# Mutating a nanobody against the endoribonuclease YbeY

On the bacterial endoribonuclease YbeY, a hydrophobic patch lies between a helix and a set of strands, bordered by loops and charged side chains. This is the surface our binder, a 121-residue nanobody, covers.

Target sequence: MQVIITNKSRIRISRPYFEKRIKKMARHLKLPHLALGLTFIDDPAIARLNLKFMKKKGATDVLSFPLDSKELLGDIVVSLDTAKKQAKTFCISLKERVMFLVVHGFLHLLGYDHQTERDWKIMSKKERELMKLVG

Starting binder: QVQLVESGGGLVQPGGSLRLSCAASGITIDDNPKGWYRQAPGKQRELVARSFFSGAILYADSVKGRFTISRDNDKSTVYLQMNSLKPEDTAVYYCNILAAGRGTDPYYNSWGQGTQVTVSS

This is the structural model for those sequences.
Amino acid sequence: MQVIITNKSRIRISRPYFEKRIKKMARHLKLPHLALGLTFIDDPAIARLNLKFMKKKGATDVLSFPLDSKELLGDIVVSLDTAKKQAKTFCISLKERVMFLVVHGFLHLLGYDHQTERDWKIMSKKERELMKLVG
Amino acid sequence: QVQLVESGGGLVQPGGSLRLSCAASGITIDDNPKGWYRQAPGKQRELVARSFFSGAILYADSVKGRFTISRDNDKSTVYLQMNSLKPEDTAVYYCNILAAGRGTDPYYNSWGQGTQVTVSS
Repeated sequence: MQVIITNKSRIRISRPYFEKRIKKMARHLKLPHLALGLTFIDDPAIARLNLKFMKKKGATDVLSFPLDSKELLGDIVVSLDTAKKQAKTFCISLKERVMFLVVHGFLHLLGYDHQTERDWKIMSKKERELMKLVG
Repeated sequence: QVQLVESGGGLVQPGGSLRLSCAASGITIDDNPKGWYRQAPGKQRELVARSFFSGAILYADSVKGRFTISRDNDKSTVYLQMNSLKPEDTAVYYCNILAAGRGTDPYYNSWGQGTQVTVSS
């Protein structure tokens, strides 16, 4: 499995911390051929992507872009600006908030969604399992 | 509508080189994730090289040091330089670019139809 983590934000964050935990998650889910790009950016940059690809104005916390390949998971893009604001609001560390956003995006790449209440319950349960594993 | 046309494949001897091209129309290829994949007969399609949103590049271990992905934004073209070719590189090579969607789909993975590379003595 291969994970490429790039920080293009001014906010500093440990890349090895997330790499280790993503690899642990992938082993647990039996995804030995995972190839994932994780990019940390700022609010202006994620707003441009949100508009271009999701047709939505403004910044968001995380975007996920799956591939059609069983061997590739895709891209996860996180705004550290938004994550920092959210961490303050939830009274948790930046690392913990970013880890949740990564788990959330990871599950979206695997095909989980929350369009229905049933889908939401399944995804939420899986989020809790993975957060317990990596937390 | 995005269209991707691969070219530059062919028959080559072991140790030879080829340069594949993927001409994109209907899209600006700037920072869009893009890459090359290949499929040998009877096998699953596999990653060769991929550029992520960050611009960071991932190569499959089997091609690392031999293949190089690059681009020309003015020509909307993605390239794969393949050096030191081996018989196990024989496959159909596909270009992939993440495209902004239209209508109900906000984005989609666009694929070309592929170009054959055959490495044989």

All structures and binding changes here come from a model's predictions, not from measurements. Residues are numbered sequentially along each chain, without an antibody numbering scheme.

The binder's CDR2 lies against the target's strands, CDR3 reaches the target's F53, M54 and F65, and CDR1 meets the target's K52. Each design adds one mutation to the template, the best design so far.

## S54N

The binder's S54, in CDR2, hydrogen-bonds to the target's T6, touches T39 and makes a backbone hydrogen bond with K8. With asparagine here, binding is predicted to weaken. N54 keeps the T6 bond but only touches K8, and the binder's A100 loses the target's F53. The larger side chain may displace the backbone.

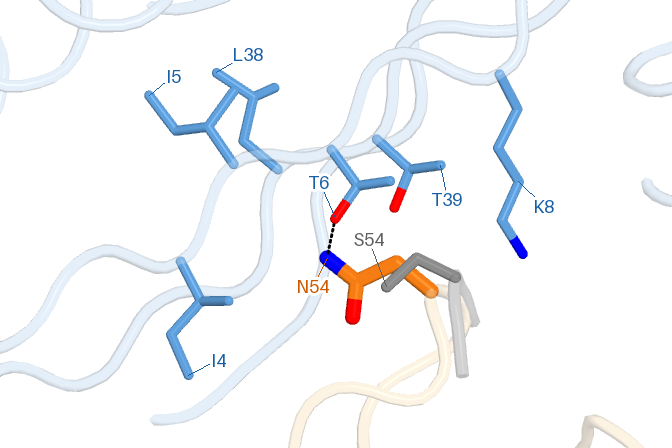
S54N near the target's T6, K8 and T39, with the old side chain gray, the new one orange and target residues blue. Dashes in these pictures mark polar contacts in a single prediction; the text follows the consensus of the predictions, so the two can differ.

## F52L

The binder's F52, also in CDR2, rests on the target's I4, L36, G37 and D75. The leucine variant is predicted to bind worse. L52 gains L72 but loses L36 and G37, and the neighboring binder F53 loses its backbone bond to D75. A flat ring probably covers the surface over a glycine better than a branched chain does.

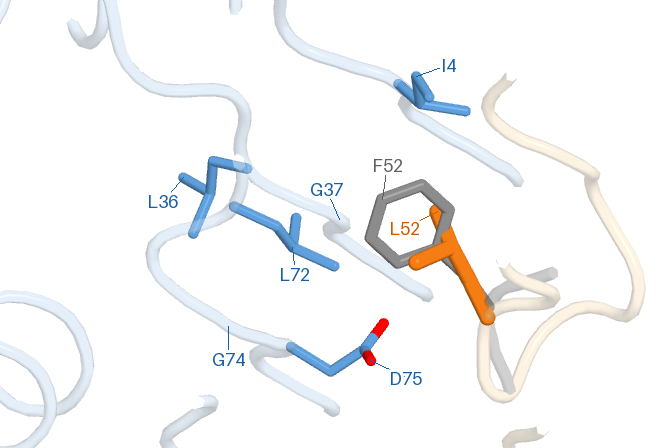
F52L beside the target's I4, L36, G37 and D75.

## F53R

The binder's F53, in CDR2, nestles among the target's L49, F53, F65 and V77, with a backbone hydrogen bond to D75. In predicted binding, arginine is a big step backward. The model finds no reliable placement for the binder, probably because burying a charge in this greasy pocket is costly.

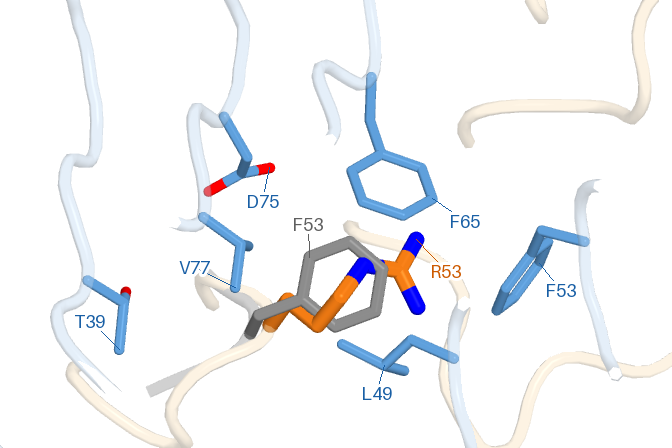
F53R among the target's L49, F53, F65 and V77.

## F52R

This mutation replaces the binder's ring over the target's I4, L36, G37 and D75 with arginine. Binding is expected to weaken sharply, and no trustworthy complex emerges. Although D75 offers an opposite charge, the site seems to need a broad nonpolar face.

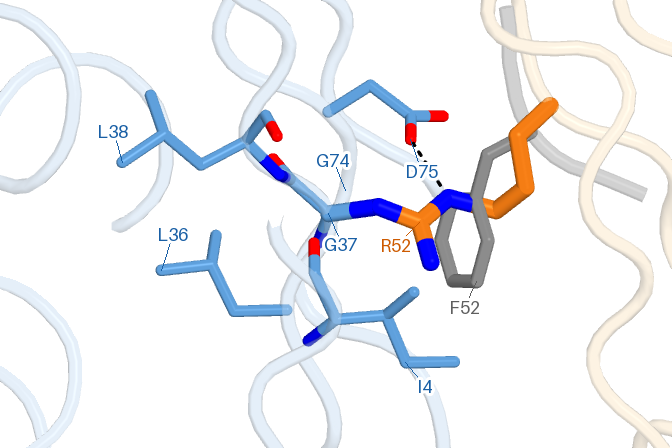
F52R near the target's I4, L36, G37 and D75.

## T104G

The binder's T104, in CDR3, has no consistent partner on the target. The glycine variant binds about as well as the template in the prediction. G104 finds no partner either, so removing the side chain appears to cost little.

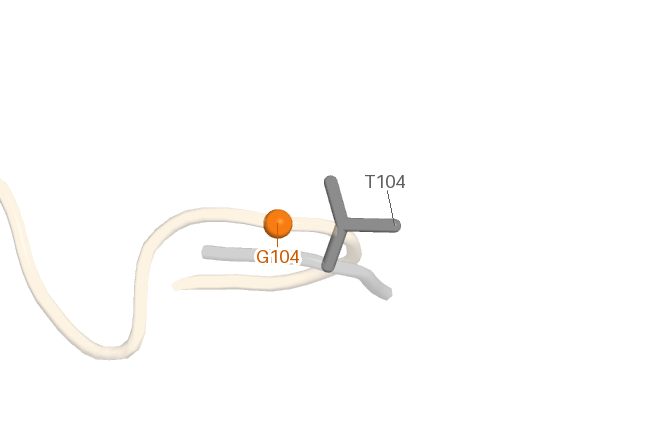
T104G, with no target residue close enough to draw.

## N109L

The binder's N109, in CDR3, hydrogen-bonds to the backbone of the target's P66 and touches L67. For modelled binding, leucine is neither a gain nor a loss. It keeps L67 but cannot make the hydrogen bond, while the binder's D31 gains a salt bridge to the target's R48. These changes may offset each other.

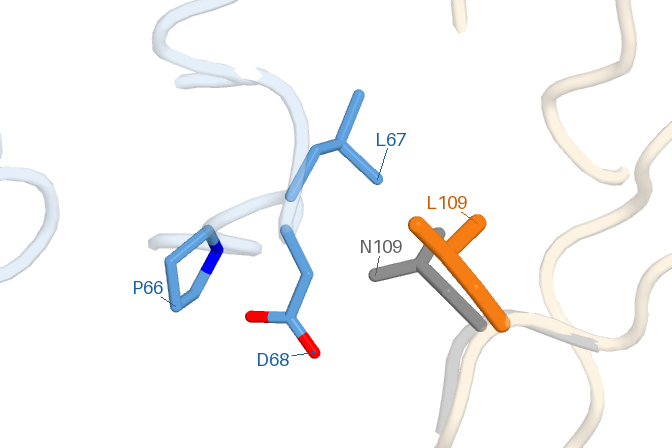
N109L beside the target's P66 and L67.

## L98F

The binder's L98, near the base of CDR3, leans on the target's F53 and F65. Put phenylalanine there and predicted binding weakens. The ring adds P66, but the binder's P106 and Y107 lose the target's M54, and its S54 loses T39. The extra bulk may push other contacts apart.

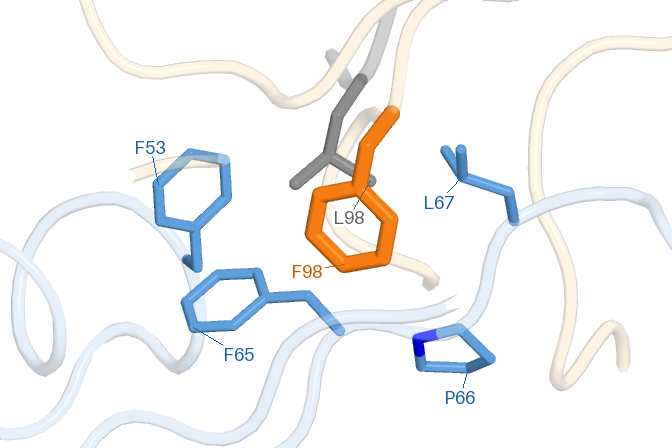
L98F against the target's F53, F65 and P66.

## Y59I

The binder's Y59, in CDR2, only grazes the target's Q2. The isoleucine variant is predicted to bind about the same. I59 is just as peripheral, which probably explains the indifference. A new hydrogen bond from the binder's W111 to the target's D68 brings no clear benefit.

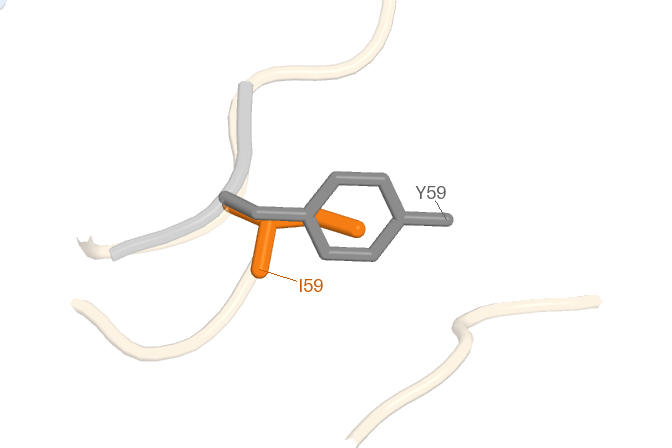
Y59I, with no target residue near enough to show.

## F53Y

This mutation adds a hydroxyl to the binder's ring in the pocket of the target's L49, F53, F65 and V77. In computed binding, it is level with the template. Y53 keeps L49, V77 and the backbone bond to D75, gaining T39 while losing the target's F53 and F65. Elsewhere, gains such as a salt bridge from the binder's D31 to R48 accompany losses such as its Y107 contact with M54. The pocket seems to accept another aromatic ring with some rearrangement.

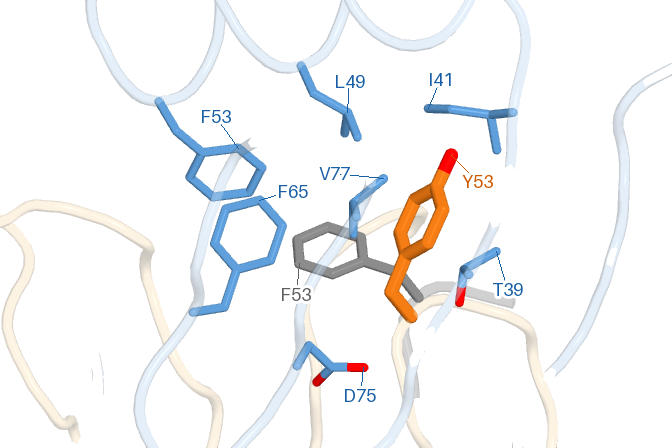
F53Y among the target's T39, L49, F65 and V77.

## Y107V

The binder's Y107, in CDR3, covers the target's M54, F65 and P66 and hydrogen-bonds to the backbone of S64. With valine, binding is expected to weaken. V107 touches the target's F53, M54 and F65 but loses P66 and the hydrogen bond, suggesting that tyrosine's reach and hydroxyl are useful in this template.

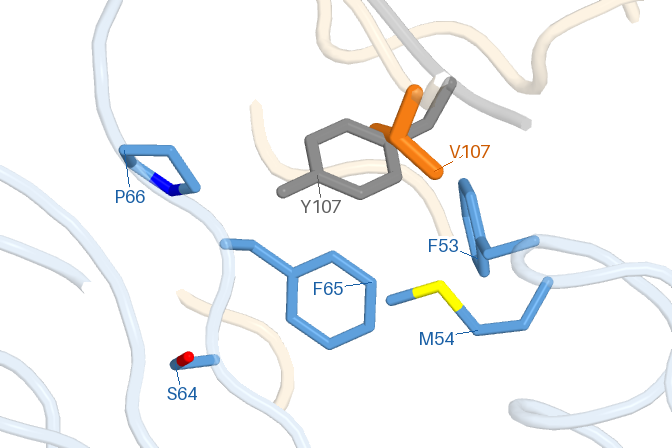
Y107V near the target's M54, S64, F65 and P66.

## L98E

Here the binder's leucine against the target's F53 and F65 becomes a glutamate. This variant is predicted to bind better, and it becomes the template.

The binder shifts its pose. E98 now touches L67, while in CDR1, T28 gains hydrogen bonds to the target's K52 and D31 reaches L49. Some CDR2 contacts disappear, including R50's with the target's L67. E98 also sits near the target's negatively charged D75, which should be unfavorable, so the gain probably comes from the new pose more than from glutamate's own contacts.

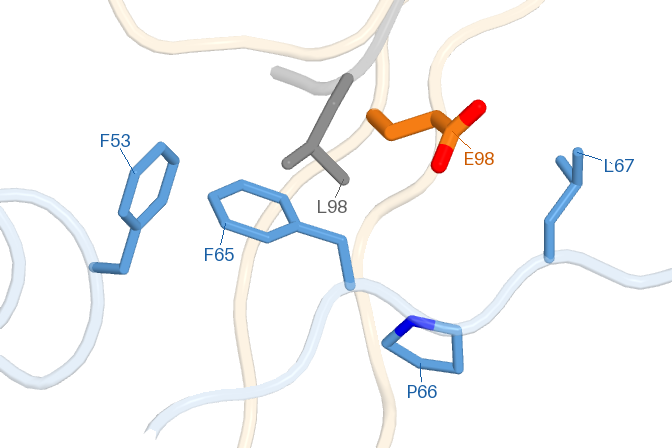
L98E near the target's F53, F65, P66 and L67.

## T104I

In the shifted pose, the binder's T104 touches and hydrogen-bonds to the target's D113. In predicted binding, isoleucine is an improvement, so the template now carries L98E+T104I.

I104 itself makes no lasting contact. The binder's R102 moves onto the target's H108, giving up M54, a hydrogen bond to T60 and a salt bridge with D61. The loop seems to rearrange, but these contacts do not explain the gain.

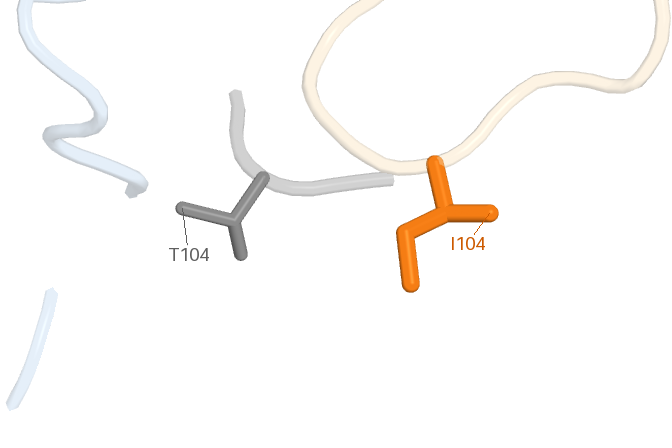
T104I, with the old binder laid onto the new pose and no target residue close enough to draw.

## T28P

The binder's T28, in CDR1, hydrogen-bonds to the target's K52 through both backbone and side chain. With proline, predicted binding falls steeply, and the model cannot settle on a complex. Proline lacks the hydroxyl and restricts the backbone, either of which could disrupt the hold on K52.

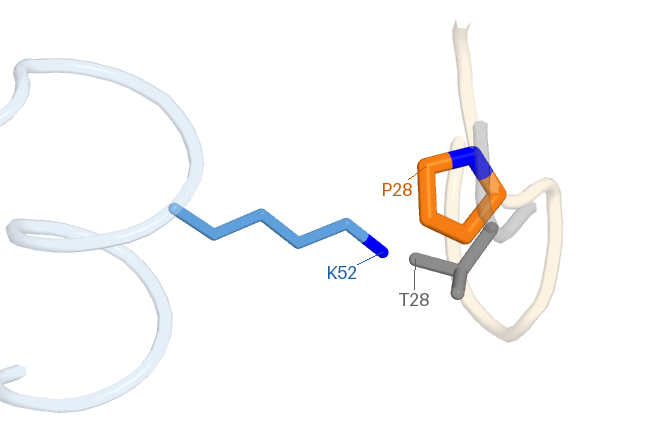
T28P beside the target's K52.

## Y108G

The binder's Y108, in CDR3, makes no consistent contact with the target. The glycine variant is predicted to bind far worse, with no dependable pose. Target contacts cannot explain this. The ring may support the loop's shape, or glycine may make the loop too flexible.

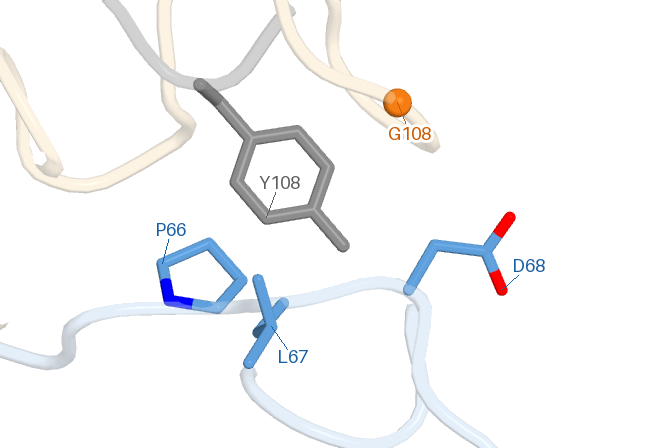
Y108G laid onto the earlier design's pose, near the target's P66, L67 and D68.

## A100P

The binder's A100, in CDR3, tucks against the target's F53 and F65. For modelled binding, proline is a major setback. P100 still touches both rings, though the binder's N32 loses its hydrogen bond to K52. That seems little for so large a drop, and backbone strain may contribute.

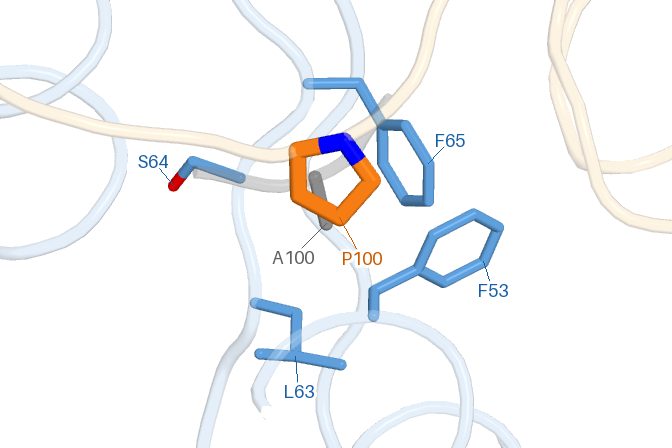
A100P against the target's F53 and F65.

## F53I

In the current template, the binder's F53 contacts the target's T39, L49, F65, D75 and V77. Swap in isoleucine and binding is expected to weaken greatly, with no convincing complex. Since tyrosine is tolerated in the earlier template and arginine is not, the pocket appears to need an aromatic ring's size and shape as well as its greasiness.

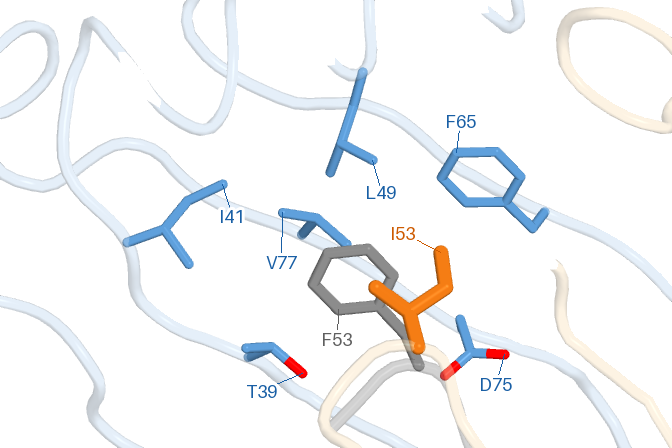
F53I among the target's T39, L49, F65 and V77.

## A99S

The binder's A99, in CDR3, touches the target's F53. The serine variant binds worse in the prediction. S99 keeps that contact, and the binder's G101 gains a backbone hydrogen bond to S64 while its R50 loses G74. A hydroxyl may be less welcome than a plain methyl beside the target's ring.

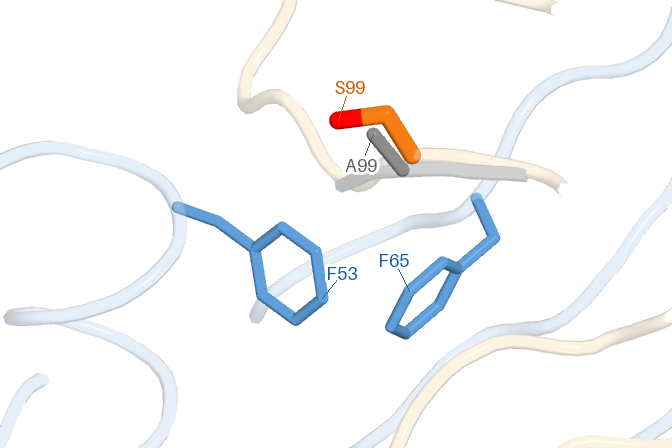
A99S near the target's F53 and F65.

## D31I

The binder's D31, in CDR1, forms salt bridges with the target's R48 and K52 and touches L49 and F53. In predicted binding, isoleucine is a large loss, and the binder's placement becomes uncertain. A nonpolar side chain cannot pair with those positive charges, which likely removes an anchor on the helix.

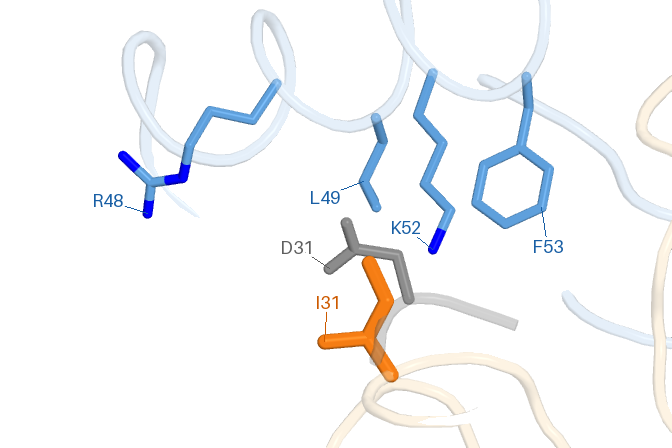
D31I beside the target's R48, L49, K52 and F53.

## What this target wants

The best design is L98E+T104I, with a confidently modelled interface and better predicted binding than the start.

Final binder: QVQLVESGGGLVQPGGSLRLSCAASGITIDDNPKGWYRQAPGKQRELVARSFFSGAILYADSVKGRFTISRDNDKSTVYLQMNSLKPEDTAVYYCNIEAAGRGIDPYYNSWGQGTQVTVSS

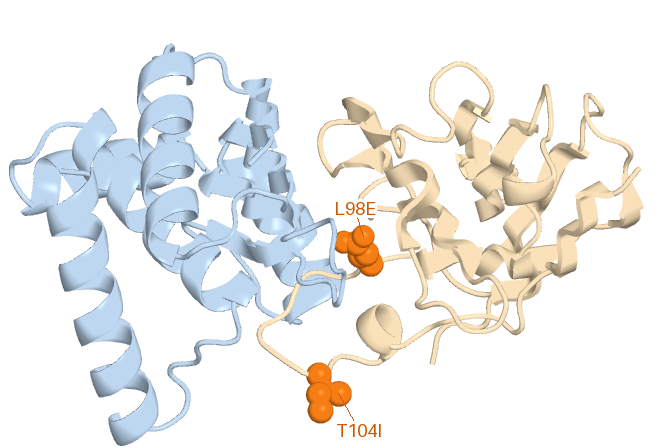
The final complex, with the target pale blue, the binder pale orange and the side chains that differ from the start as orange spheres.

The predictions favor aromatic rings at the center of CDR2: phenylalanine at binder position 52, over the target's I4, L36 and G37, and at position 53, in the pocket of L49, F65 and V77. Tyrosine also fits position 53 in the starting pose. At the edge of the strands, serine is preferred to asparagine at binder position 54.

Along the target's helix, they favor polar partners in CDR1: the acidic D31 for R48 and K52, and the hydrogen-bonding T28 for K52. In CDR3, the small, nonpolar A99 and A100 suit the target's F53. E98 and I104 appear to help indirectly, through pose and loop shape, so their benefit may not transfer to another binder.

The predictions argue against arginine or branched aliphatic residues at binder positions 52 and 53, proline at 28 or 100, a bulky ring at 98 and loss of the charge at 31. They also favor keeping the CDR3 tyrosines: Y107, which contacts the target in the starting pose, and Y108, which seems to matter even without a consistent contact.